# Designing a minibinder for SCO2848

The target was the UPF0303 protein SCO2848 from Streptomyces coelicolor.

Target sequence: MSTAPTAPTVAELEEQERRLVFRRFTNDDAWALGSLLVELAREREAPVAIDIHRAGQQLFHAALPGSAPDNDAWIARKRRVVERYGSASYLVGSRFRAKGTTFEESSRLDPDAYAAHGGSFPVTVAGVGVVGAVTVSGLPQVEDHRLVVEALERFIGE

Starting binder sequence: QRRRERRLAERLRYLRAFEQERAERGPGAPFDEEDAFVIFLFVIEVLAAGDPAARARARRILRRNARQFRRSLRSPRLRRRLDRALR

Here is the predicted structure of the unmutated complex.
Amino acid sequence: MSTAPTAPTVAELEEQERRLVFRRFTNDDAWALGSLLVELAREREAPVAIDIHRAGQQLFHAALPGSAPDNDAWIARKRRVVERYGSASYLVGSRFRAKGTTFEESSRLDPDAYAAHGGSFPVTVAGVGVVGAVTVSGLPQVEDHRLVVEALERFIGE
Amino acid sequence: QRRRERRLAERLRYLRAFEQERAERGPGAPFDEEDAFVIFLFVIEVLAAGDPAARARARRILRRNARQFRRSLRSPRLRRRLDRALR
């Protein structure tokens, strides 16, 4: 099969966020999720940086071979979108595009501080709401997003 | 050695997919800014470590998309790397 997977629709992205919700999210959970992301990324030789924040605190960071300092800047810009909107950075970008515009054209936010690009996903705790974000940078944006979602599906489905 | 070869193969897979997408979308189609950054770093890695065919592909990607890369790679450091790679 030689074709790239079709990008997820807004509806599919919204369903991911409803489904991928934690019962709790401790410091130990952040370490375990981050370690799973490292494992998945190493299997793919992915040159990613990985970050998990909760309530303003970085709980996990890894910079795999091939990543660069610019990836950490991208992580911060994508995380800020999750913090501002309460939604995955790919979903926010996709919602603007579905309205016939882009985040850059219409959000009125500083593009040096915010980027609605795939790869940041809210850490949502049932009964509490969004408490943080898990973020990856280093692959094309849909692949950054998919890597995070795959890790969340494995982690939460256990 | 095997890990390096696998890594290069993965970079080349993304570069081939990028070329296919650009051909389908037509000239002048905009890039996502982070994707431009990511693809550029893959190009640099292939230029440094690829065989002649791989390097030719990487250089073709840069030359055909140079204007769009300049618009998307906003930092002076990345623009200097782009200019060096185009020489």
């Amino acid at each position: 099969m030689s074709t790239a997977p079709t990008a997820p629709t807004v509806a599919e992205l919204e369903e991911q966020e409803r489904r991928l919700v934690f019962r709790r999210f401790t410091n130990d959970d952040a370490w375990a999720l981050g370690s799973l992301l490292v494992e998945l990324a190493r299997e793919r030789e992915a040159p990613v940086a990985i970050d998990i924040h909760r309530a303003g605190q970085q709980l996990f960071h890894a910079a795999l071979p091939g990543s660069a300092p610019d990836n950490d800047a991208w992580i911060a810009r994508k995380r800020r979108v999750v913090e501002r909107y309460g939604s995955a950075s790919y979903l926010v970008g996709s919602r603007f595009r579905a309205k016939g515009t882009t985040f850059e054209e219409s959000s009125r936010l500083d593009p040096d501080a915010y980027a609605a690009h795939g790869g940041s996903f809210p850490v949502t705790v049932a009964g509490v709401g969004v408490v943080g974000a898990v973020t990856v940078s280093g692959l094309p944006q849909v692949e950054d997003h998919r890597l995070v979602v795959e890790a969340l599906e494995r982690f939460i489905g256990e | 050695q095997r890990r390096r070869e696998r890594r290069l193969a993965e970079r080349l897979r993304y570069l081939r997919a990028f070329e296919q997408e650009r051909a389908e979308r037509g000239p002048g189609a905009p890039f996502d800014e982070e994707d431009a950054f990511v693809i550029f770093l893959f190009v640099i890695e292939v230029l440094a470590a690829g065989d002649p065919a791989a390097r030719a592909r990487a250089r073709r990607i840069l030359r055909r998309n140079a204007r769009q890369f300049r618009r998307s790679l906003r930092s002076p450091r990345l623009r200097r790397r782009l200019d060096r790679a185009l020489r």

All structures and outcomes here were predicted by computer rather than measured.

## The face of helix 2

We began with L41R, in the binder's second helix, and the model said it greatly strengthened the interface. The leucine had made no lasting contact, whereas the arginine hydrogen-bonded to the target's N71 and the backbone of G66. A long side chain with donors at its tip apparently suited this polar patch. This design became the current lead.

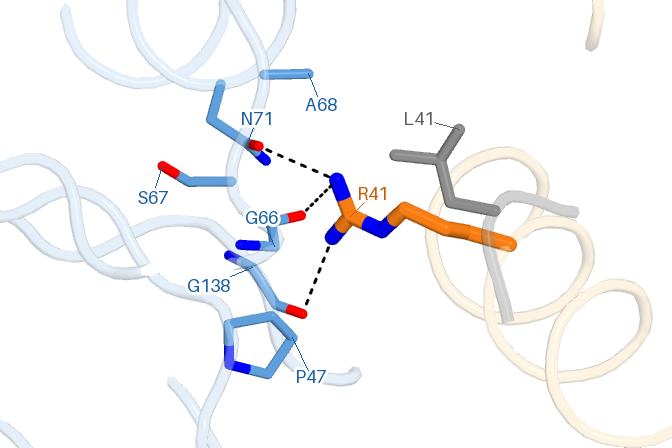
L41R, with the old side chain gray, the new one orange, and target residues including G66 and N71 blue. The close-ups each come from a single predicted structure, whose polar contacts are dashed; the text counts only contacts that most of the models share.

With E34Q, D35S and L82F, binding was expected to fall below the current lead's. In helix 2, Q34 found new hydrogen bonds but gave up the salt bridge to target K78, while S35 kept its bond to the backbone of target Q141 and lost the one to its side chain. Position 82, in helix 4, stayed out of contact. Removing the two acids may have been the cost.

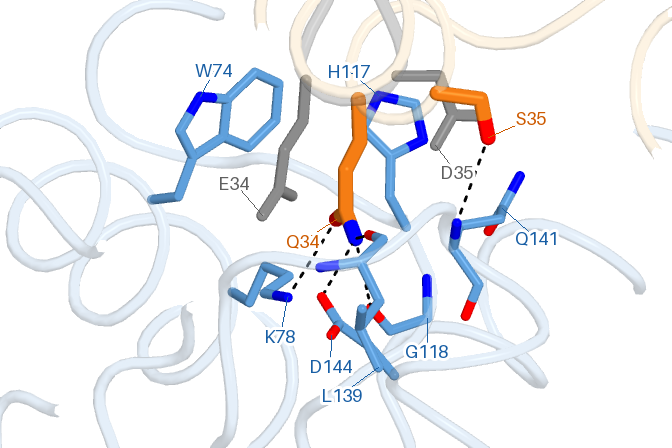
E34Q and D35S among target residues including K78, H117, Q141 and D144.

Next came D32A with I39Y, predicted to make the binder stick less tightly. In the loop before helix 2, alanine still rested on target H117 but could not hydrogen-bond to Q141. On the helix, tyrosine settled against target P140, which isoleucine had only grazed. That packing seemingly did not repay the lost polar contacts.

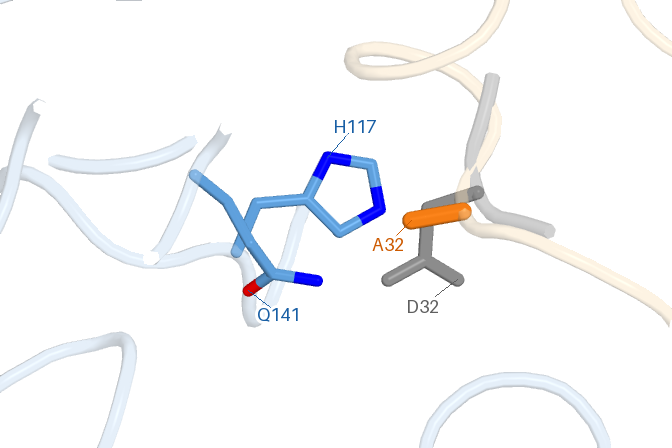
D32A beside target H117 and Q141.

E33M with V38Y, the model said, weakened the interface severely. Methionine lost both the salt bridge to target R77 and the packing against W74. Tyrosine kept valine's place on the target's G138–P140 loop and added a hydrogen bond to N71. The missing charge or the extra bulk could have been responsible.

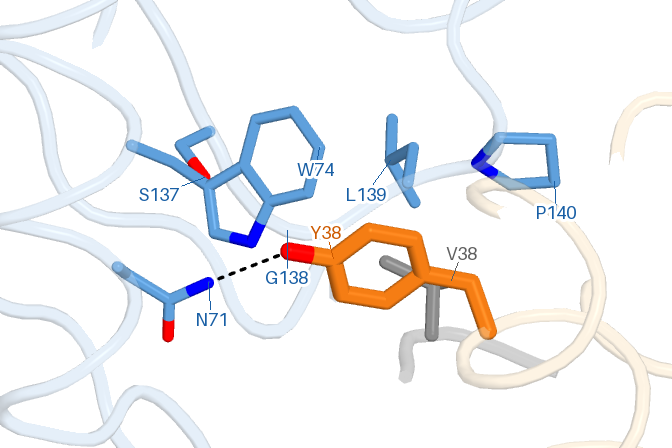
V38Y with target N71, W74 and S137 through P140.

## Helix 1, helix 2 and the loop between them

For Y14H with R57V, predicted binding rose slightly. In helix 1, histidine lay against target L139, P140 and E143 just as tyrosine had, and position 57, in helix 3, had no stable contact before or after. The contacts did not explain the gain, but both edits entered the current lead.

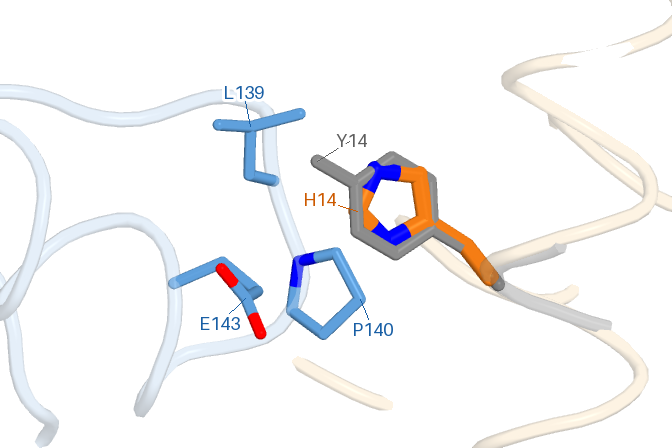
Y14H against target L139, P140 and E143.

Put simply, Q20T with R41W made the modelled binder stick far less tightly. In helix 1, threonine lost glutamine's contact with target S2. Tryptophan lost arginine's bond to the backbone of target G66 and found nothing in its place, perhaps because a rigid ring could not reach in the same way.

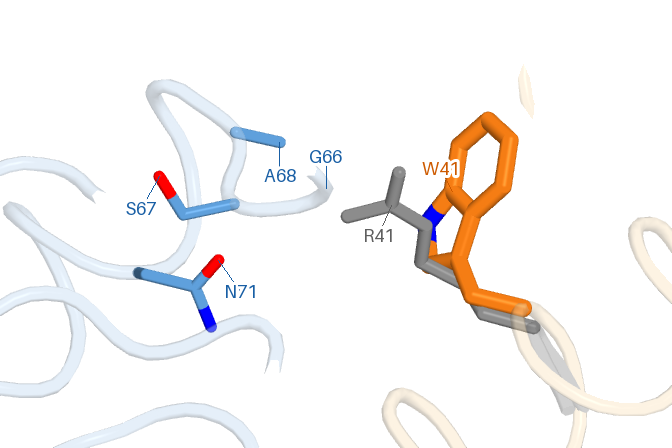
R41W near target G66, S67, A68 and N71.

According to the model, D32A with E33A weakened the interface. The alanines still touched target H117 and W74, respectively, but the hydrogen bond to Q141 and the salt bridge to R77 were gone. A methyl group can preserve some packing, though it cannot stand in for a carboxylate's polar contacts.

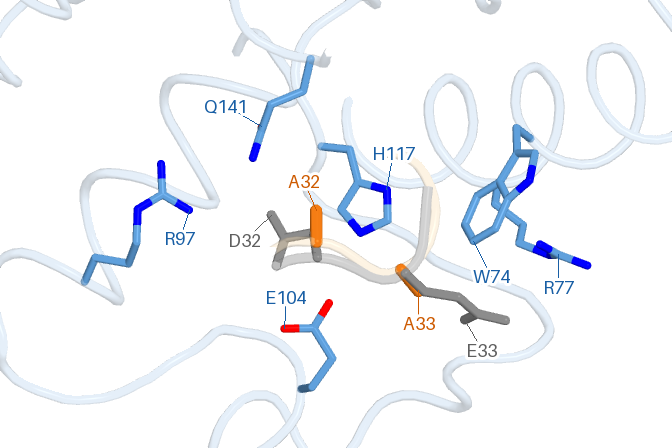
D32A and E33A with target residues including W74, R77, H117 and Q141.

Once Q20R, D32A and I39Y were combined, binding was expected to increase slightly. R20 hydrogen-bonded to target T3, and Y39 leaned on target P140. A32 gave up the bond to target Q141 but also removed a negative charge near E104. The last two edits had fared worse as a pair, which suggested that R20 helped, although the binder had since acquired H14 and V57 too. All three edits joined the current lead.

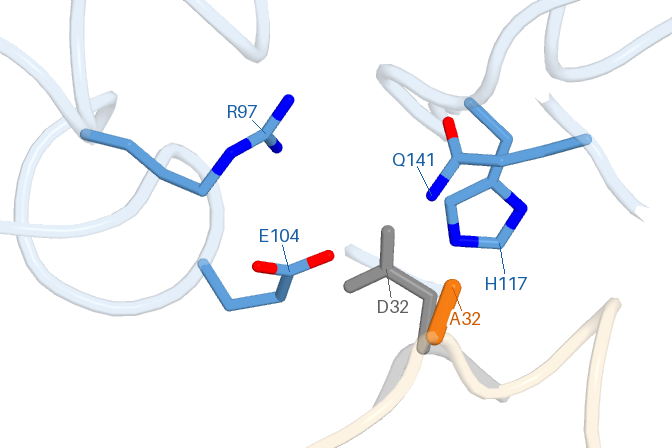
D32A with target R97, E104, H117 and Q141.

R6H with R11F, both in helix 1, loosened the predicted grip. H6 still touched target E45, but without the salt bridge. F11 stayed against target P47, but had no donor for the backbone of E45. This acidic edge of the target seemed to prefer arginines to rings.

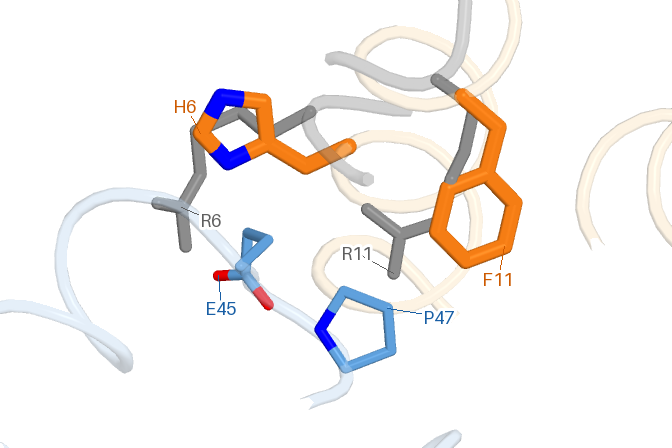
R6H and R11F beside target E45 and P47.

The model said E33A, V43S and S75N together weakened the interface slightly. A33 again kept contact with target W74 while losing the salt bridge to R77, a plausible source of the small decline. Neither position 43, in helix 2, nor position 75, in a later loop, engaged the target consistently in either form.

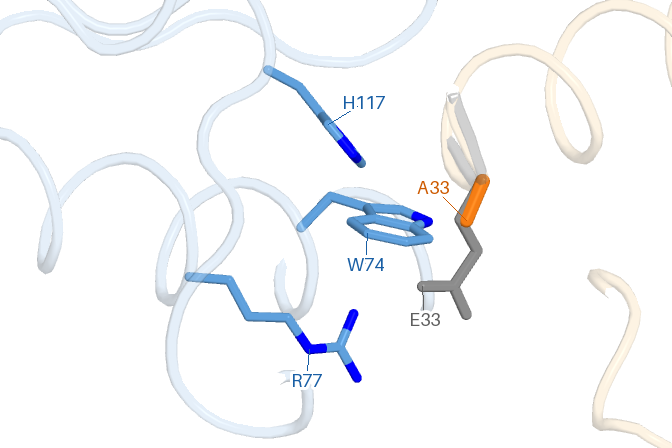
E33A with target W74, R77 and H117.

With R20Q, D35S and R41L, expected binding dropped far below the current lead's. Beforehand, R20 had bonded to target T3, D35 had held the backbone of target Q141, and R41 had only brushed the target's G66–A68 loop and N71. Afterwards, the model could not place the binder reliably, so there were no new contacts to interpret.

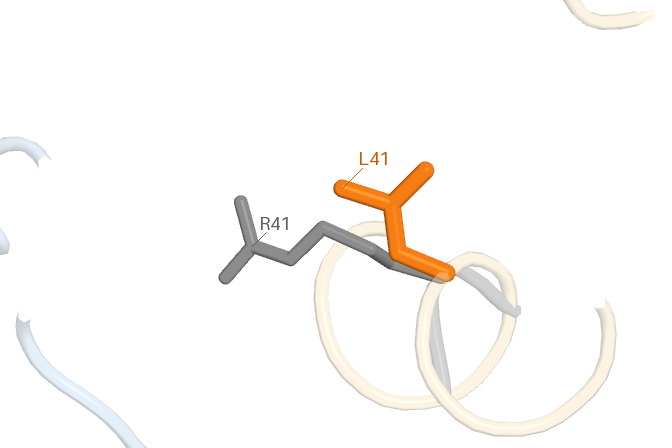
R41L, with the old binder laid onto the new pose.

R20Y alone was predicted to make the binder stick less tightly. Tyrosine lost the hydrogen bond to target T3 and merely skimmed S2. Because nothing else was edited, this supported a role for R20, whose flexible reach probably suited the target's N-terminal tail.

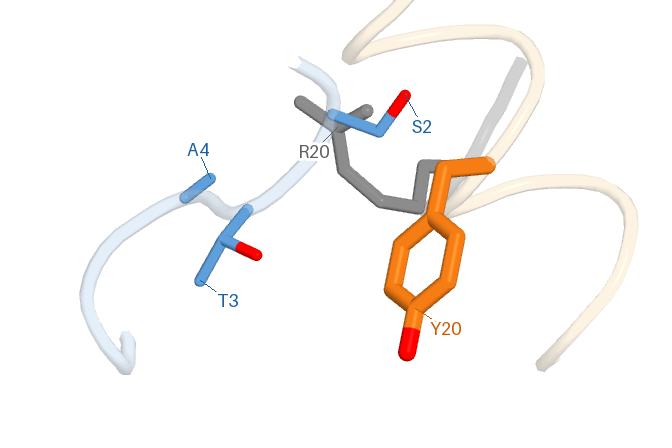
R20Y beside target S2, T3 and A4.

## Across from target G66 to R77

In the model, R20Q, E33D and R41L weakened the interface. Q20 let go of target T3, and L41 scarcely reached target A68. D33 kept its charge and its contact with target W74, yet lost the salt bridge to R77, presumably because aspartate is one carbon shorter than glutamate.

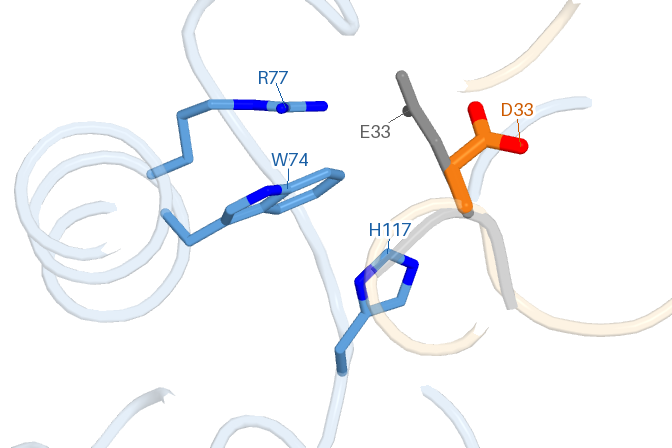
E33D with target W74, R77 and H117.

For E33P with F37D, binding was expected to decrease sharply. Proline touched target W74 and H117, with a backbone hydrogen bond to the latter, but could not pair with R77. At position 37, a ring resting on target D70 became a negative charge beside that same acid. Repulsion may have compounded the lost salt bridge.

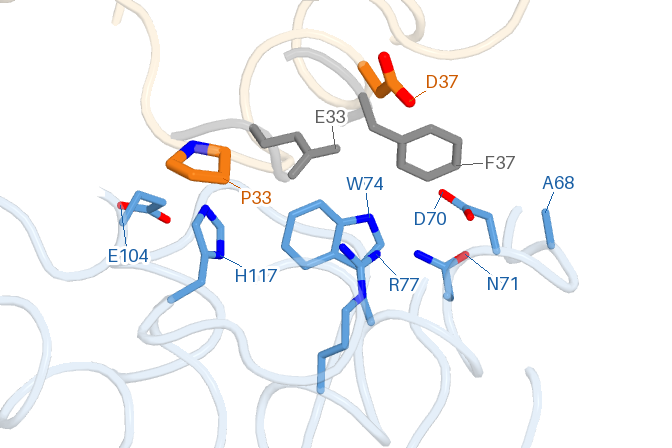
E33P and F37D among target residues including D70, W74, R77 and H117.

R20Q, A32D and R41L together made the predicted hold much looser. D32 recovered its hydrogen bond to target Q141, but Q20 and L41 made only glancing contact with target M1 and A68. The restored bond apparently could not make up for losing both arginines.

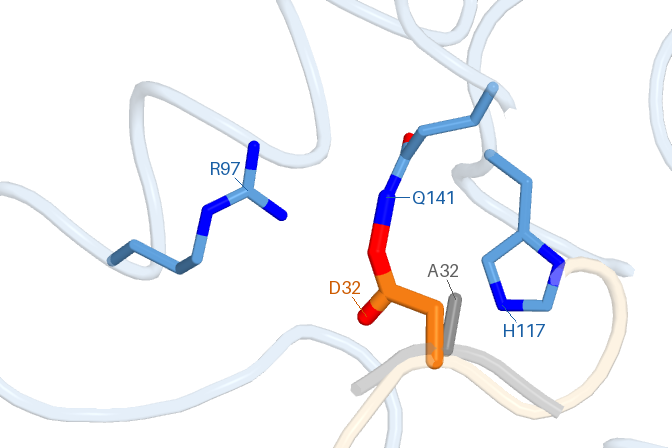
A32D with target R97, H117 and Q141.

Then came R41L by itself, and the model said it weakened the interface. Arginine's light touch on target G66–A68 and N71 gave way to no persistent contact. This agreed with the very first design, although such faint contacts in the current lead did not fully explain arginine's advantage.

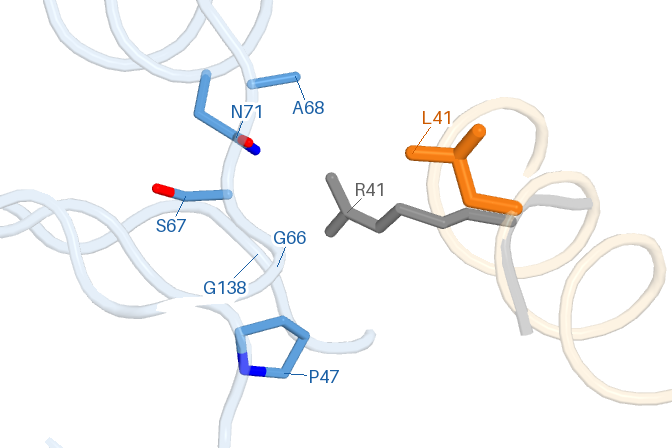
R41L near target residues including G66, S67, A68 and N71.

Once D35E, Y39I and R41Q were introduced, computed binding fell steeply. These helix 2 edits altered the residues that had met target Q141, P140 and the G66 loop, respectively. No dependable arrangement of the complex emerged, so the loss could not be traced to any one contact.

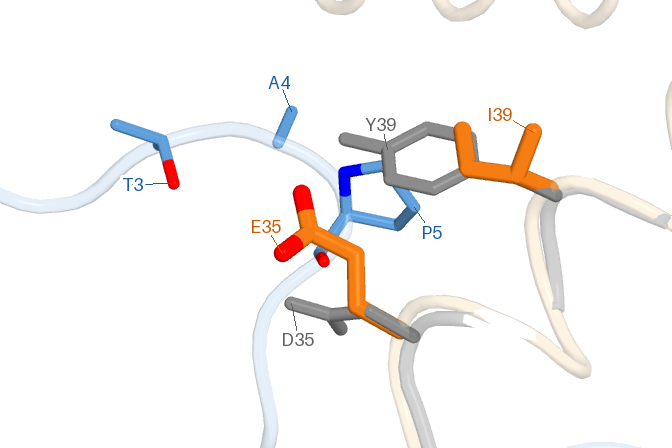
D35E and Y39I, with the old binder laid onto the new pose and target T3, A4 and P5 drawn.

Put simply, F37N was predicted to make the binder stick less tightly. Asparagine lost the packing against target D70 and hardly reached W74. Since even a neutral replacement did harm, the ring's broad surface probably mattered in itself, beyond any repulsion from the earlier aspartate.

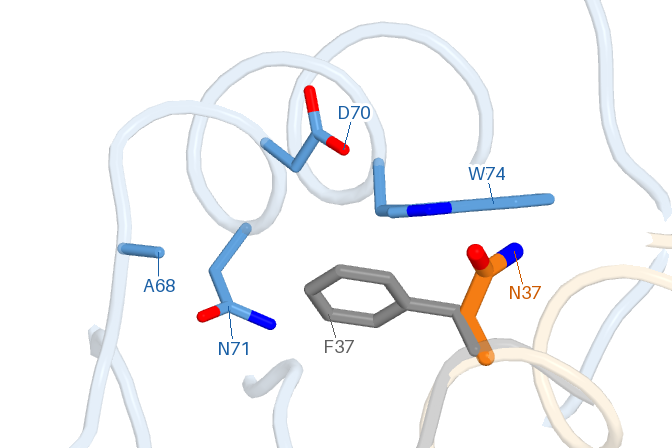
F37N with target A68, D70, N71 and W74.

R11Y, R20T and R41H, the model said, greatly weakened the interface. Y11 stayed on target P47 but moved its backbone hydrogen bond from target E45 to G66. H41 also bonded to the backbone of target G66, while T20 lost target T3. Bonding to that loop was evidently not enough to replace the three arginines.

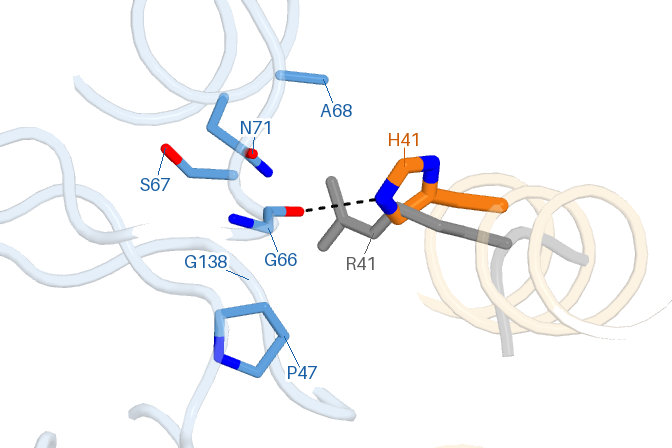
R41H near target residues including P47, G66 and N71.

## The interface as a whole

The best design was the one completed by Q20R, D32A and I39Y, which also carried L41R, Y14H and R57V. It was predicted to bind far better than the starting binder, with a confidently modelled interface.

Final binder sequence: QRRRERRLAERLRHLRAFERERAERGPGAPFAEEDAFVYFRFVIEVLAAGDPAARAVARRILRRNARQFRRSLRSPRLRRRLDRALR

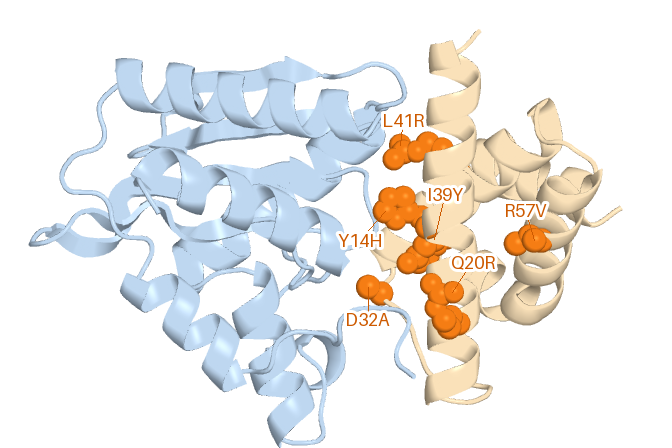
The final complex, with the target pale blue, the binder pale orange, and side chains that differ from the start as orange spheres.

So what did this target want? The predictions favored a helix 2 that combined acids with packing groups. The acids were E33, long enough to reach target R77; E34, paired with target K78; and D35, at the backbone of target Q141. The packing came from F37 on target D70, and from V38, Y39 and F42 around target P140. The clearest preference was for arginine at 41, facing the target's G66 loop and N71.

On helix 1, the predictions favored arginines at 3, 6, 7 and 11 around target E45, and at 20 for target T3. Histidine at 14 and alanine at loop position 32 were accommodated. Only positions 20, 37 and 41 were edited alone, so the other preferences were less certain.

The predictions argued against leucine at 41, tyrosine at 20 and small polar or acidic residues at 37. More tentatively, they also argued against shortening or neutralizing E33, removing the neighboring acids on helix 2, and trading the interface arginines for rings.